The target is a four helix bundle protein from unclassified Candidatus Micrarchaeota, possibly a single domain of it.

Target sequence: MFGSVSPICANLAEMAAFTSKPAQRQKVIVCIGECNEAEYWLDLCSAIEILDRENHDRFANQLIAIRKQLFNLLTIITKSC

Starting binder sequence: MISEFERLFAELLDEEELEEGDPLKKVFKALKRLAKAIKELSKDNGDEVEEPLVSVGEVFVDLVKYIRERS

Here is the predicted structure of the unmutated complex.
Amino acid sequence: MFGSVSPICANLAEMAAFTSKPAQRQKVIVCIGECNEAEYWLDLCSAIEILDRENHDRFANQLIAIRKQLFNLLTIITKSC
Amino acid sequence: MISEFERLFAELLDEEELEEGDPLKKVFKALKRLAKAIKELSKDNGDEVEEPLVSVGEVFVDLVKYIRERS
């Protein structure tokens, strides 16, 4: 039975398609999770007073903007399905 | 930009000598993981990840400045 060699080129094209929408969505979800973790620790810094409210709000607003950008990217990936 | 960010982050960790339990160290670690995760996205989504990656770099720089000013 001969079949182990011929599929290599087709396999590469299929693998490119399979590194694909679900894998990309999961990678964005991981990014959002890391952003949320950074916000959690930032909130803790404020709660134990190693970071004042003004600086906490400044950094937190920057992280919120990043999370919005990541959700926008997630929407783009989802729509291209 | 990602390689520049990684260099700056490594340099900061060596200079600041943040203690293991310090919540600020955990913020830096989370930002580092975020940058690495965005870098993985860039393999499939090059120009679409530029904005969030620049934004992560800006938070990182601002946080470094804050730590240096508080000392």

All structures and binding effects here are computed, and none has been tested by experiment.

The first candidate is E48D, in the binder's third helix, where the glutamate rests against target L73. It is likely a wash. The shorter aspartate keeps both the charge and the L73 contact, so the extra length seems to matter little. The starting design remains the running best.

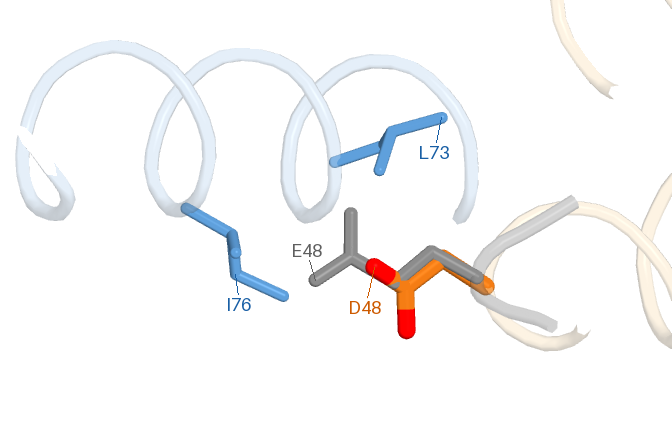
E48D beside target L73 and I76, with the old side chain in gray, the new one in orange and target residues in blue. These views use one predicted model apiece and draw its polar contacts as dashes; the description keeps to bonds found in a majority of the models.

Next comes P23L/V27A/L63Y. In the binder's second helix, P23 touches target L44, C45, I48 and I50, and V27 touches W41 and L42. In its third, L63 meets target F59. The modeled interaction is strengthened, and this candidate becomes the running best. L23 trades target C45 for W41, which the smaller A27 lets go, while Y63 reaches both F59 and L42. Larger side chains at 23 and 63 may cover this greasy surface better, though the three replacements cannot be credited separately.

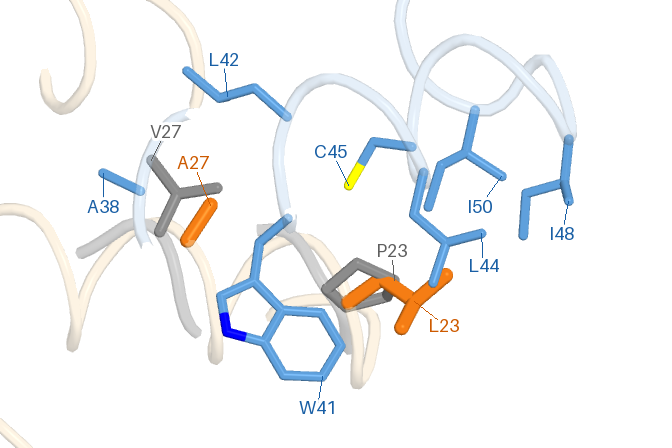
P23L and V27A with target A38, W41, L42, L44, C45, I48 and I50.

L34E/D62W/R70Q alters both contacting helices. Binder L34 lies against target C31, E34 and C35, D62 forms a salt bridge with R58 and a hydrogen bond with Q62, and R70 hydrogen-bonds to the backbone of I50. The replacements make predicted binding much weaker, and no reliable bound arrangement emerges. Putting a negative charge beside target E34 could be costly, as could losing the salt bridge. The running best stands.

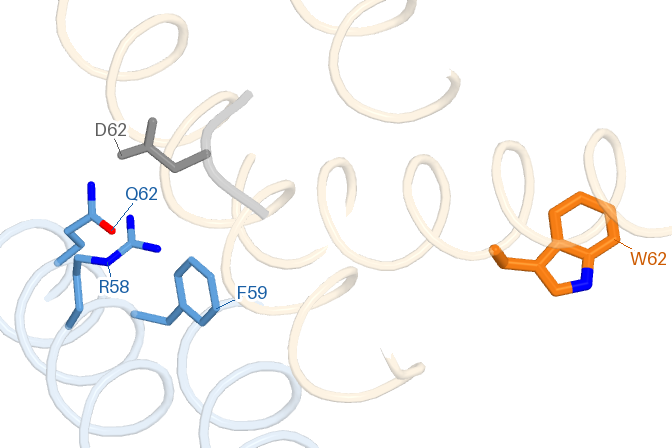
D62W laid onto the earlier design's pose, with target R58, F59 and Q62.

V59L lengthens a third-helix residue that touches target F59 and Q62. Binding probably persists unchanged. The leucine keeps those partners and adds target L63 and I66, so there appears to be room for it, but the extra contact brings no clear benefit. Valine stays.

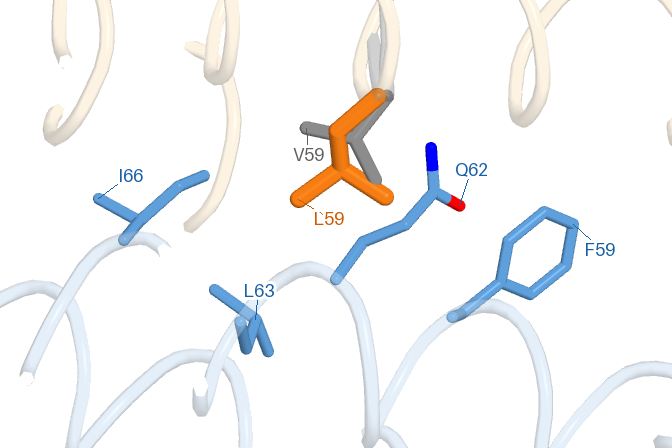
V59L with target F59, Q62, L63 and I66.

A30F/I38T changes two second-helix residues: A30, which sits against target E37 and A38, and I38, which touches target C31. It is likely a major setback, leaving the binder without a dependable placement. A phenyl ring may not fit where a methyl group lay close to the target's helix, and threonine makes a nonpolar contact more polar. Neither is kept.

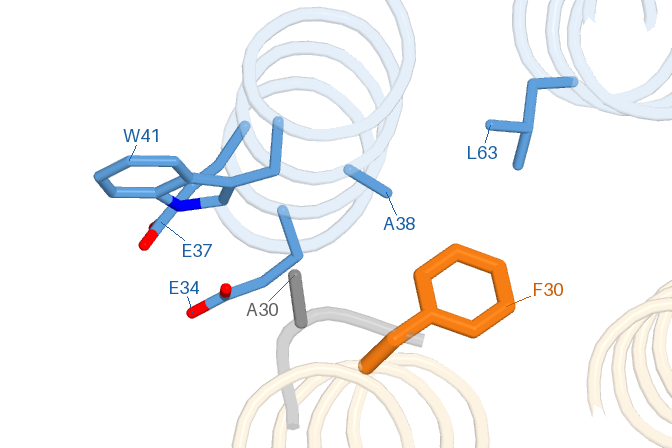
A30F laid onto the earlier design's pose, with target E34, E37, A38, W41 and L63.

In L24Y/P52I/V59L, the original binder residues meet target C45 and I50 (L24), Q69 (P52), and F59 and Q62 (V59). The computed interaction is greatly weakened, and the candidate is dropped. The binder docks differently, with Y24 making no lasting contact, I52 spreading to target L12, L70 and L73, and L59 reaching as far as M1. Since V59L was neutral alone, suspicion falls on the other two replacements.

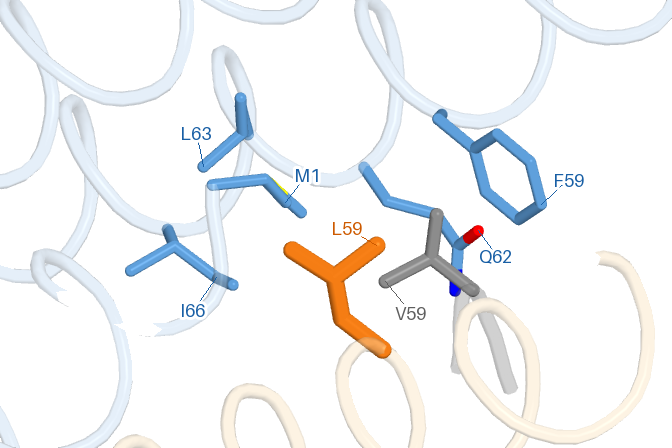
V59L in the L24Y/P52I/V59L candidate, with target M1, F59, Q62, L63 and I66.

L13S/P52I pairs a first-helix leucine that has no regular target contact with the proline beside target Q69. The pair makes predicted binding far weaker and is discarded. S13 stays off the target, I52 adds target L12 and L70, and the binder shifts, pulling its L23 away from W41, L44 and I48. Both candidates containing I52 move, which suggests that its bulk favors another placement, though serine could also loosen the binder's own fold.

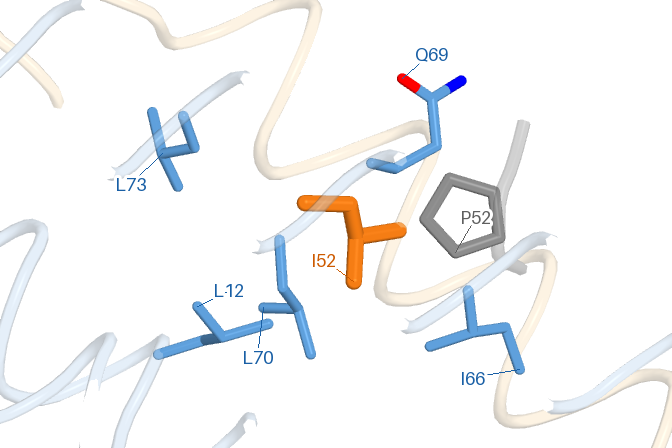
P52I with target L12, I66, Q69, L70 and L73.

R33A removes a second-helix arginine that forms salt bridges with target E34 and E37. Binding probably deteriorates sharply. The binder adopts a different pose, in which the alanine only grazes target A13. With just one replacement involved, the inference is fairly direct: pairing a positive charge with those glutamates helps hold the binder in register. Arginine stays.

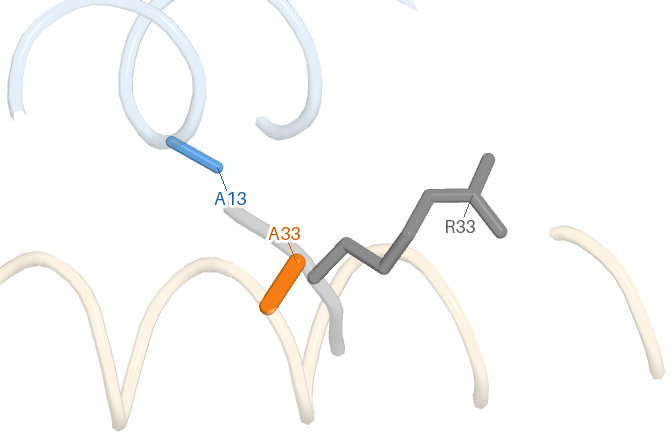
R33A near target A13, with the old binder laid onto the new pose.

N45Y sits in the loop between the binder's second and third helices, where the asparagine only brushes target Q24. It is likely a large step backward and is not kept. The tyrosine hydrogen-bonds to Q24 and lies against target K21, I76, I77 and S80, but the whole binder is placed differently. Those local gains may come at the expense of the original interface.

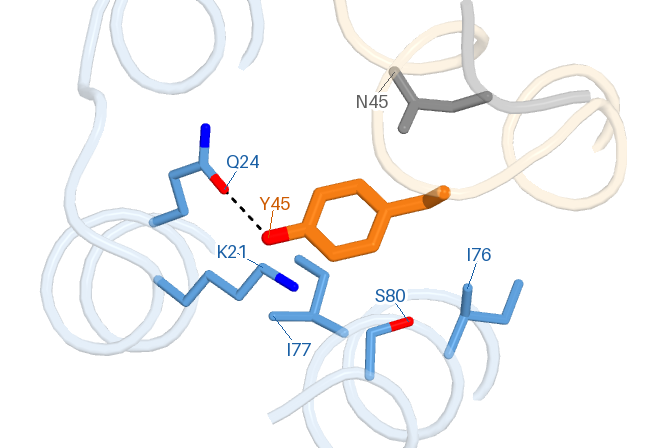
N45Y with target K21, Q24, I76, I77 and S80, the old binder laid onto the new pose.

A37G/I38E/Y66L replaces two binder residues touching target C31, along with the tyrosine that lies against target L51, N55 and F59. The predicted interaction is severely weakened, with no convincing pose. Glycine tends to destabilize helices, glutamate brings charge to a nonpolar contact, and leucine offers less surface than the ring. Any of these could contribute, and the running best is unchanged.

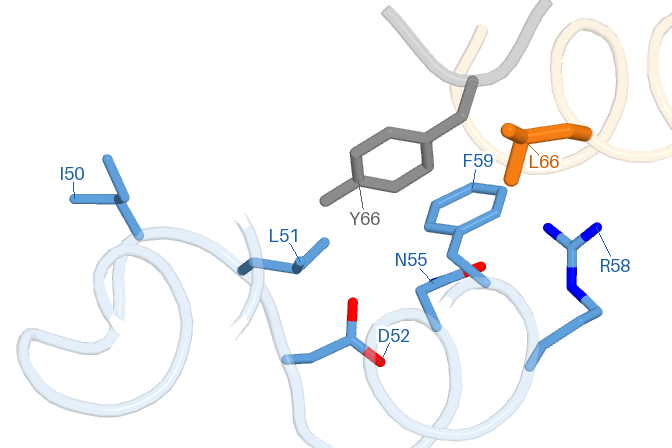
Y66L laid onto the earlier design's pose, with target I50, L51, D52, N55, R58 and F59.

A27I revisits the binder's second helix, where the alanine touches only target L42. It makes predicted binding stronger and joins the running best. Isoleucine reaches target W41, L42 and C45, plausibly filling hydrophobic space that alanine left empty. The gain comes even though binder D62 loses its salt bridge with target R58, suggesting that this pairing is dispensable.

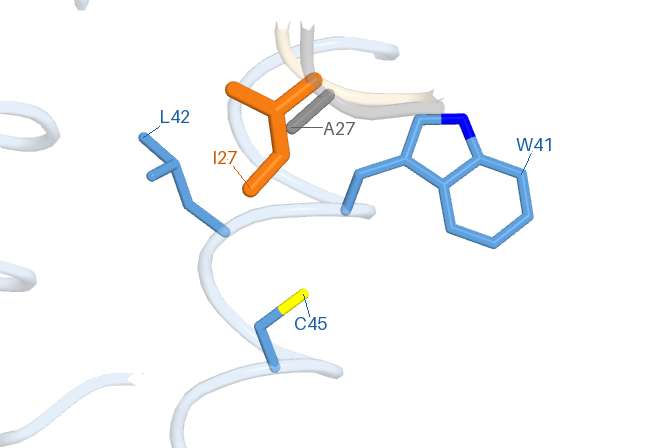
A27I with target W41, L42 and C45.

K26R/A37I changes a lysine lying on target W41 and an alanine facing target C31. Binding probably improves, and both are carried forward. R26 stays on W41, where its flat, charged end could suit the aromatic ring. I37 extends across target K27, V30 and C31. That broader coverage is an attractive explanation, but neither replacement is tried alone.

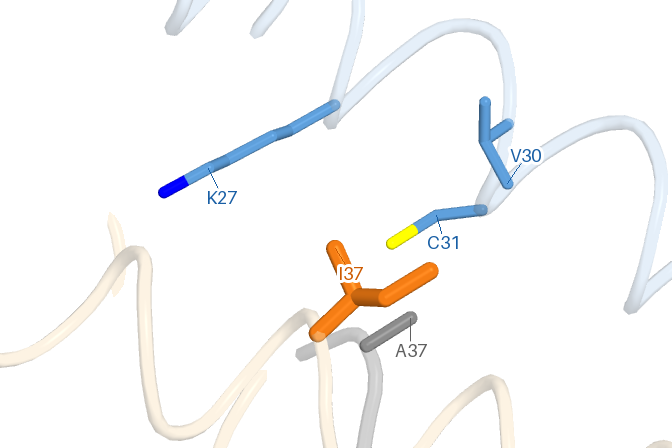
A37I with target K27, V30 and C31.

P52T/V56I/Y63L works along the binder's third helix, at residues touching target Q69, I66 and F59, respectively. It is likely a setback, so the running best holds. T52 forms hydrogen bonds with Q69, while I56 and L63 keep their predecessors' partners, but binder V59 loses target I66. The new hydrogen bonds apparently do not offset what the combination gives up.

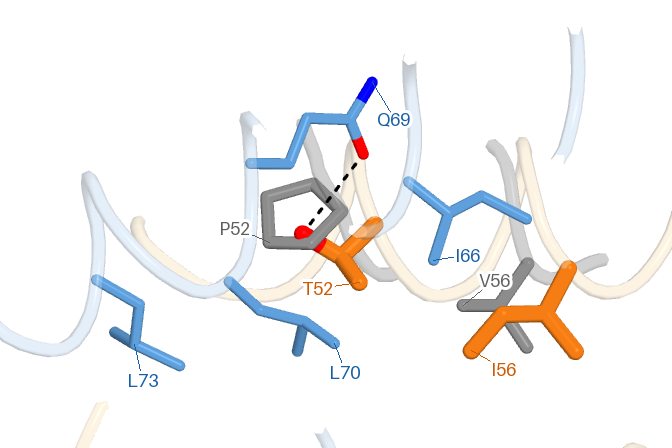
P52T and V56I with target I66, Q69, L70 and L73.

Y63L alone restores the starting leucine in place of the tyrosine against target F59. The modeled interaction is weakened, and tyrosine is retained. Leucine still touches F59, but binder V59 again parts from target I66. An aromatic ring may fit against F59 better and help seat the helix. This replacement could be enough to explain the previous candidate's decline.

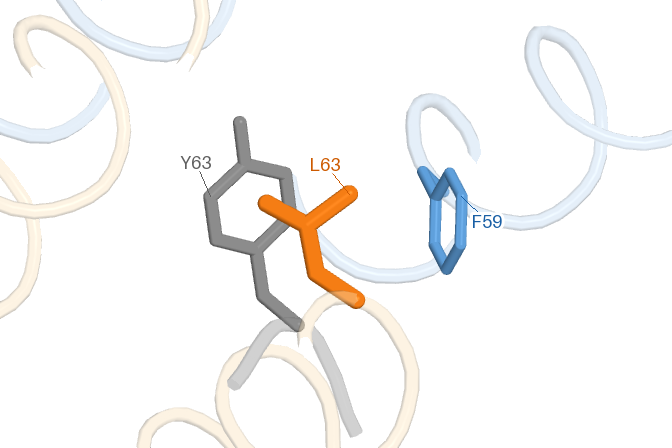
Y63L with target F59.

In N45E/E51D/Y63L, binder N45 starts out hydrogen-bonded to target Q24, E51 rests on Q69, and Y63 on F59. The combination makes predicted binding much weaker and is set aside. E45 touches target I77 instead of Q24, the shorter D51 hardly reaches Q69, and L63 stays on F59. The drop exceeds that of Y63L alone, so one or both of the disrupted glutamine contacts probably matter.

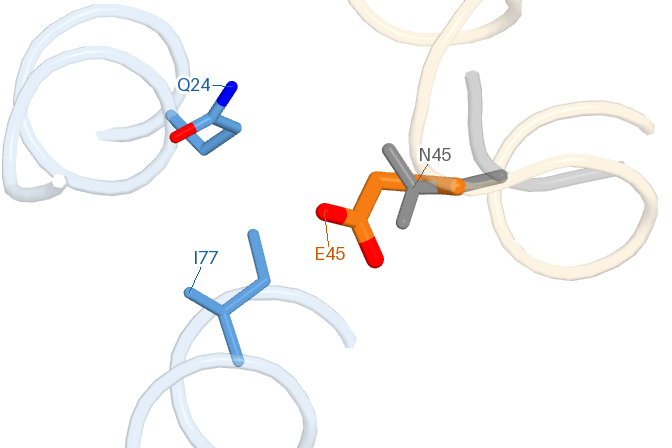
N45E with target Q24 and I77.

D62N/Y63L changes neighboring binder residues, the aspartate hydrogen-bonded to target Q62 and the tyrosine on target F59. Binding probably deteriorates, and neither is adopted. N62 loses the hydrogen bond and only skims F59 and Q62, while L63 keeps F59. The result resembles Y63L alone, so it says little about the charge at 62.

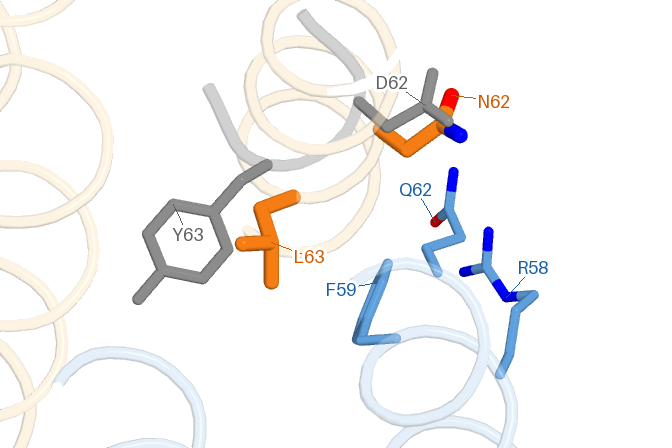
D62N and Y63L with target R58, F59 and Q62.

The best design overall is the K26R/A37I candidate, which differs from the start by P23L/K26R/V27I/A37I/L63Y. It is predicted to bind far better than the starting design, with a confidently modeled interface.

Final binder sequence: MISEFERLFAELLDEEELEEGDLLKRIFKALKRLAKIIKELSKDNGDEVEEPLVSVGEVFVDYVKYIRERS

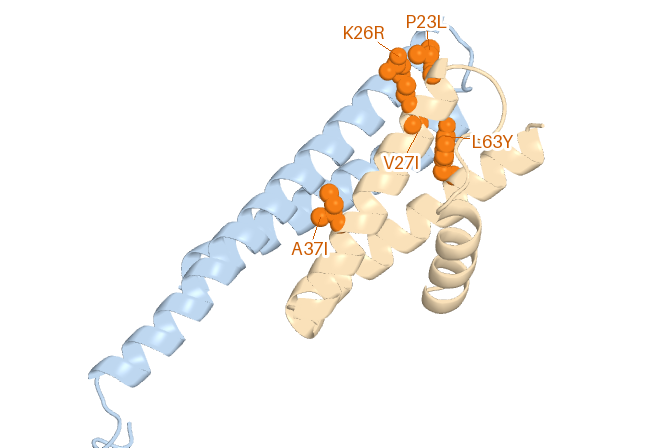
The final complex, with the target in pale blue, the binder in pale orange and side chains that differ from the start as orange spheres.

For this target, the predictions favor a binder whose second helix lays nonpolar side chains on either side of a charged anchor. L23 and I27 cover the target patch of W41, L42, L44 and C45, with R26 also on W41, while L34 and I37 gather around target C31. Between them, R33 pairs with target E34 and E37. On the third helix, they favor tyrosine over leucine at 63, against target F59. Y66 shares that patch, valine or leucine serves at 59, and V56 and V59 meet target I66. Polar contacts round out the interface, with binder N45 bonding to target Q24, S55 to Q69 and D62 to Q62.

The predictions argue most directly against alanine at 33, tyrosine at 45 and a return to leucine at 63. On the weaker evidence of combined replacements, they also discourage bulk at 24, 30 and 52 and acidic residues at 34 and 38. Added contacts appear to help only when the binder keeps its place on the target.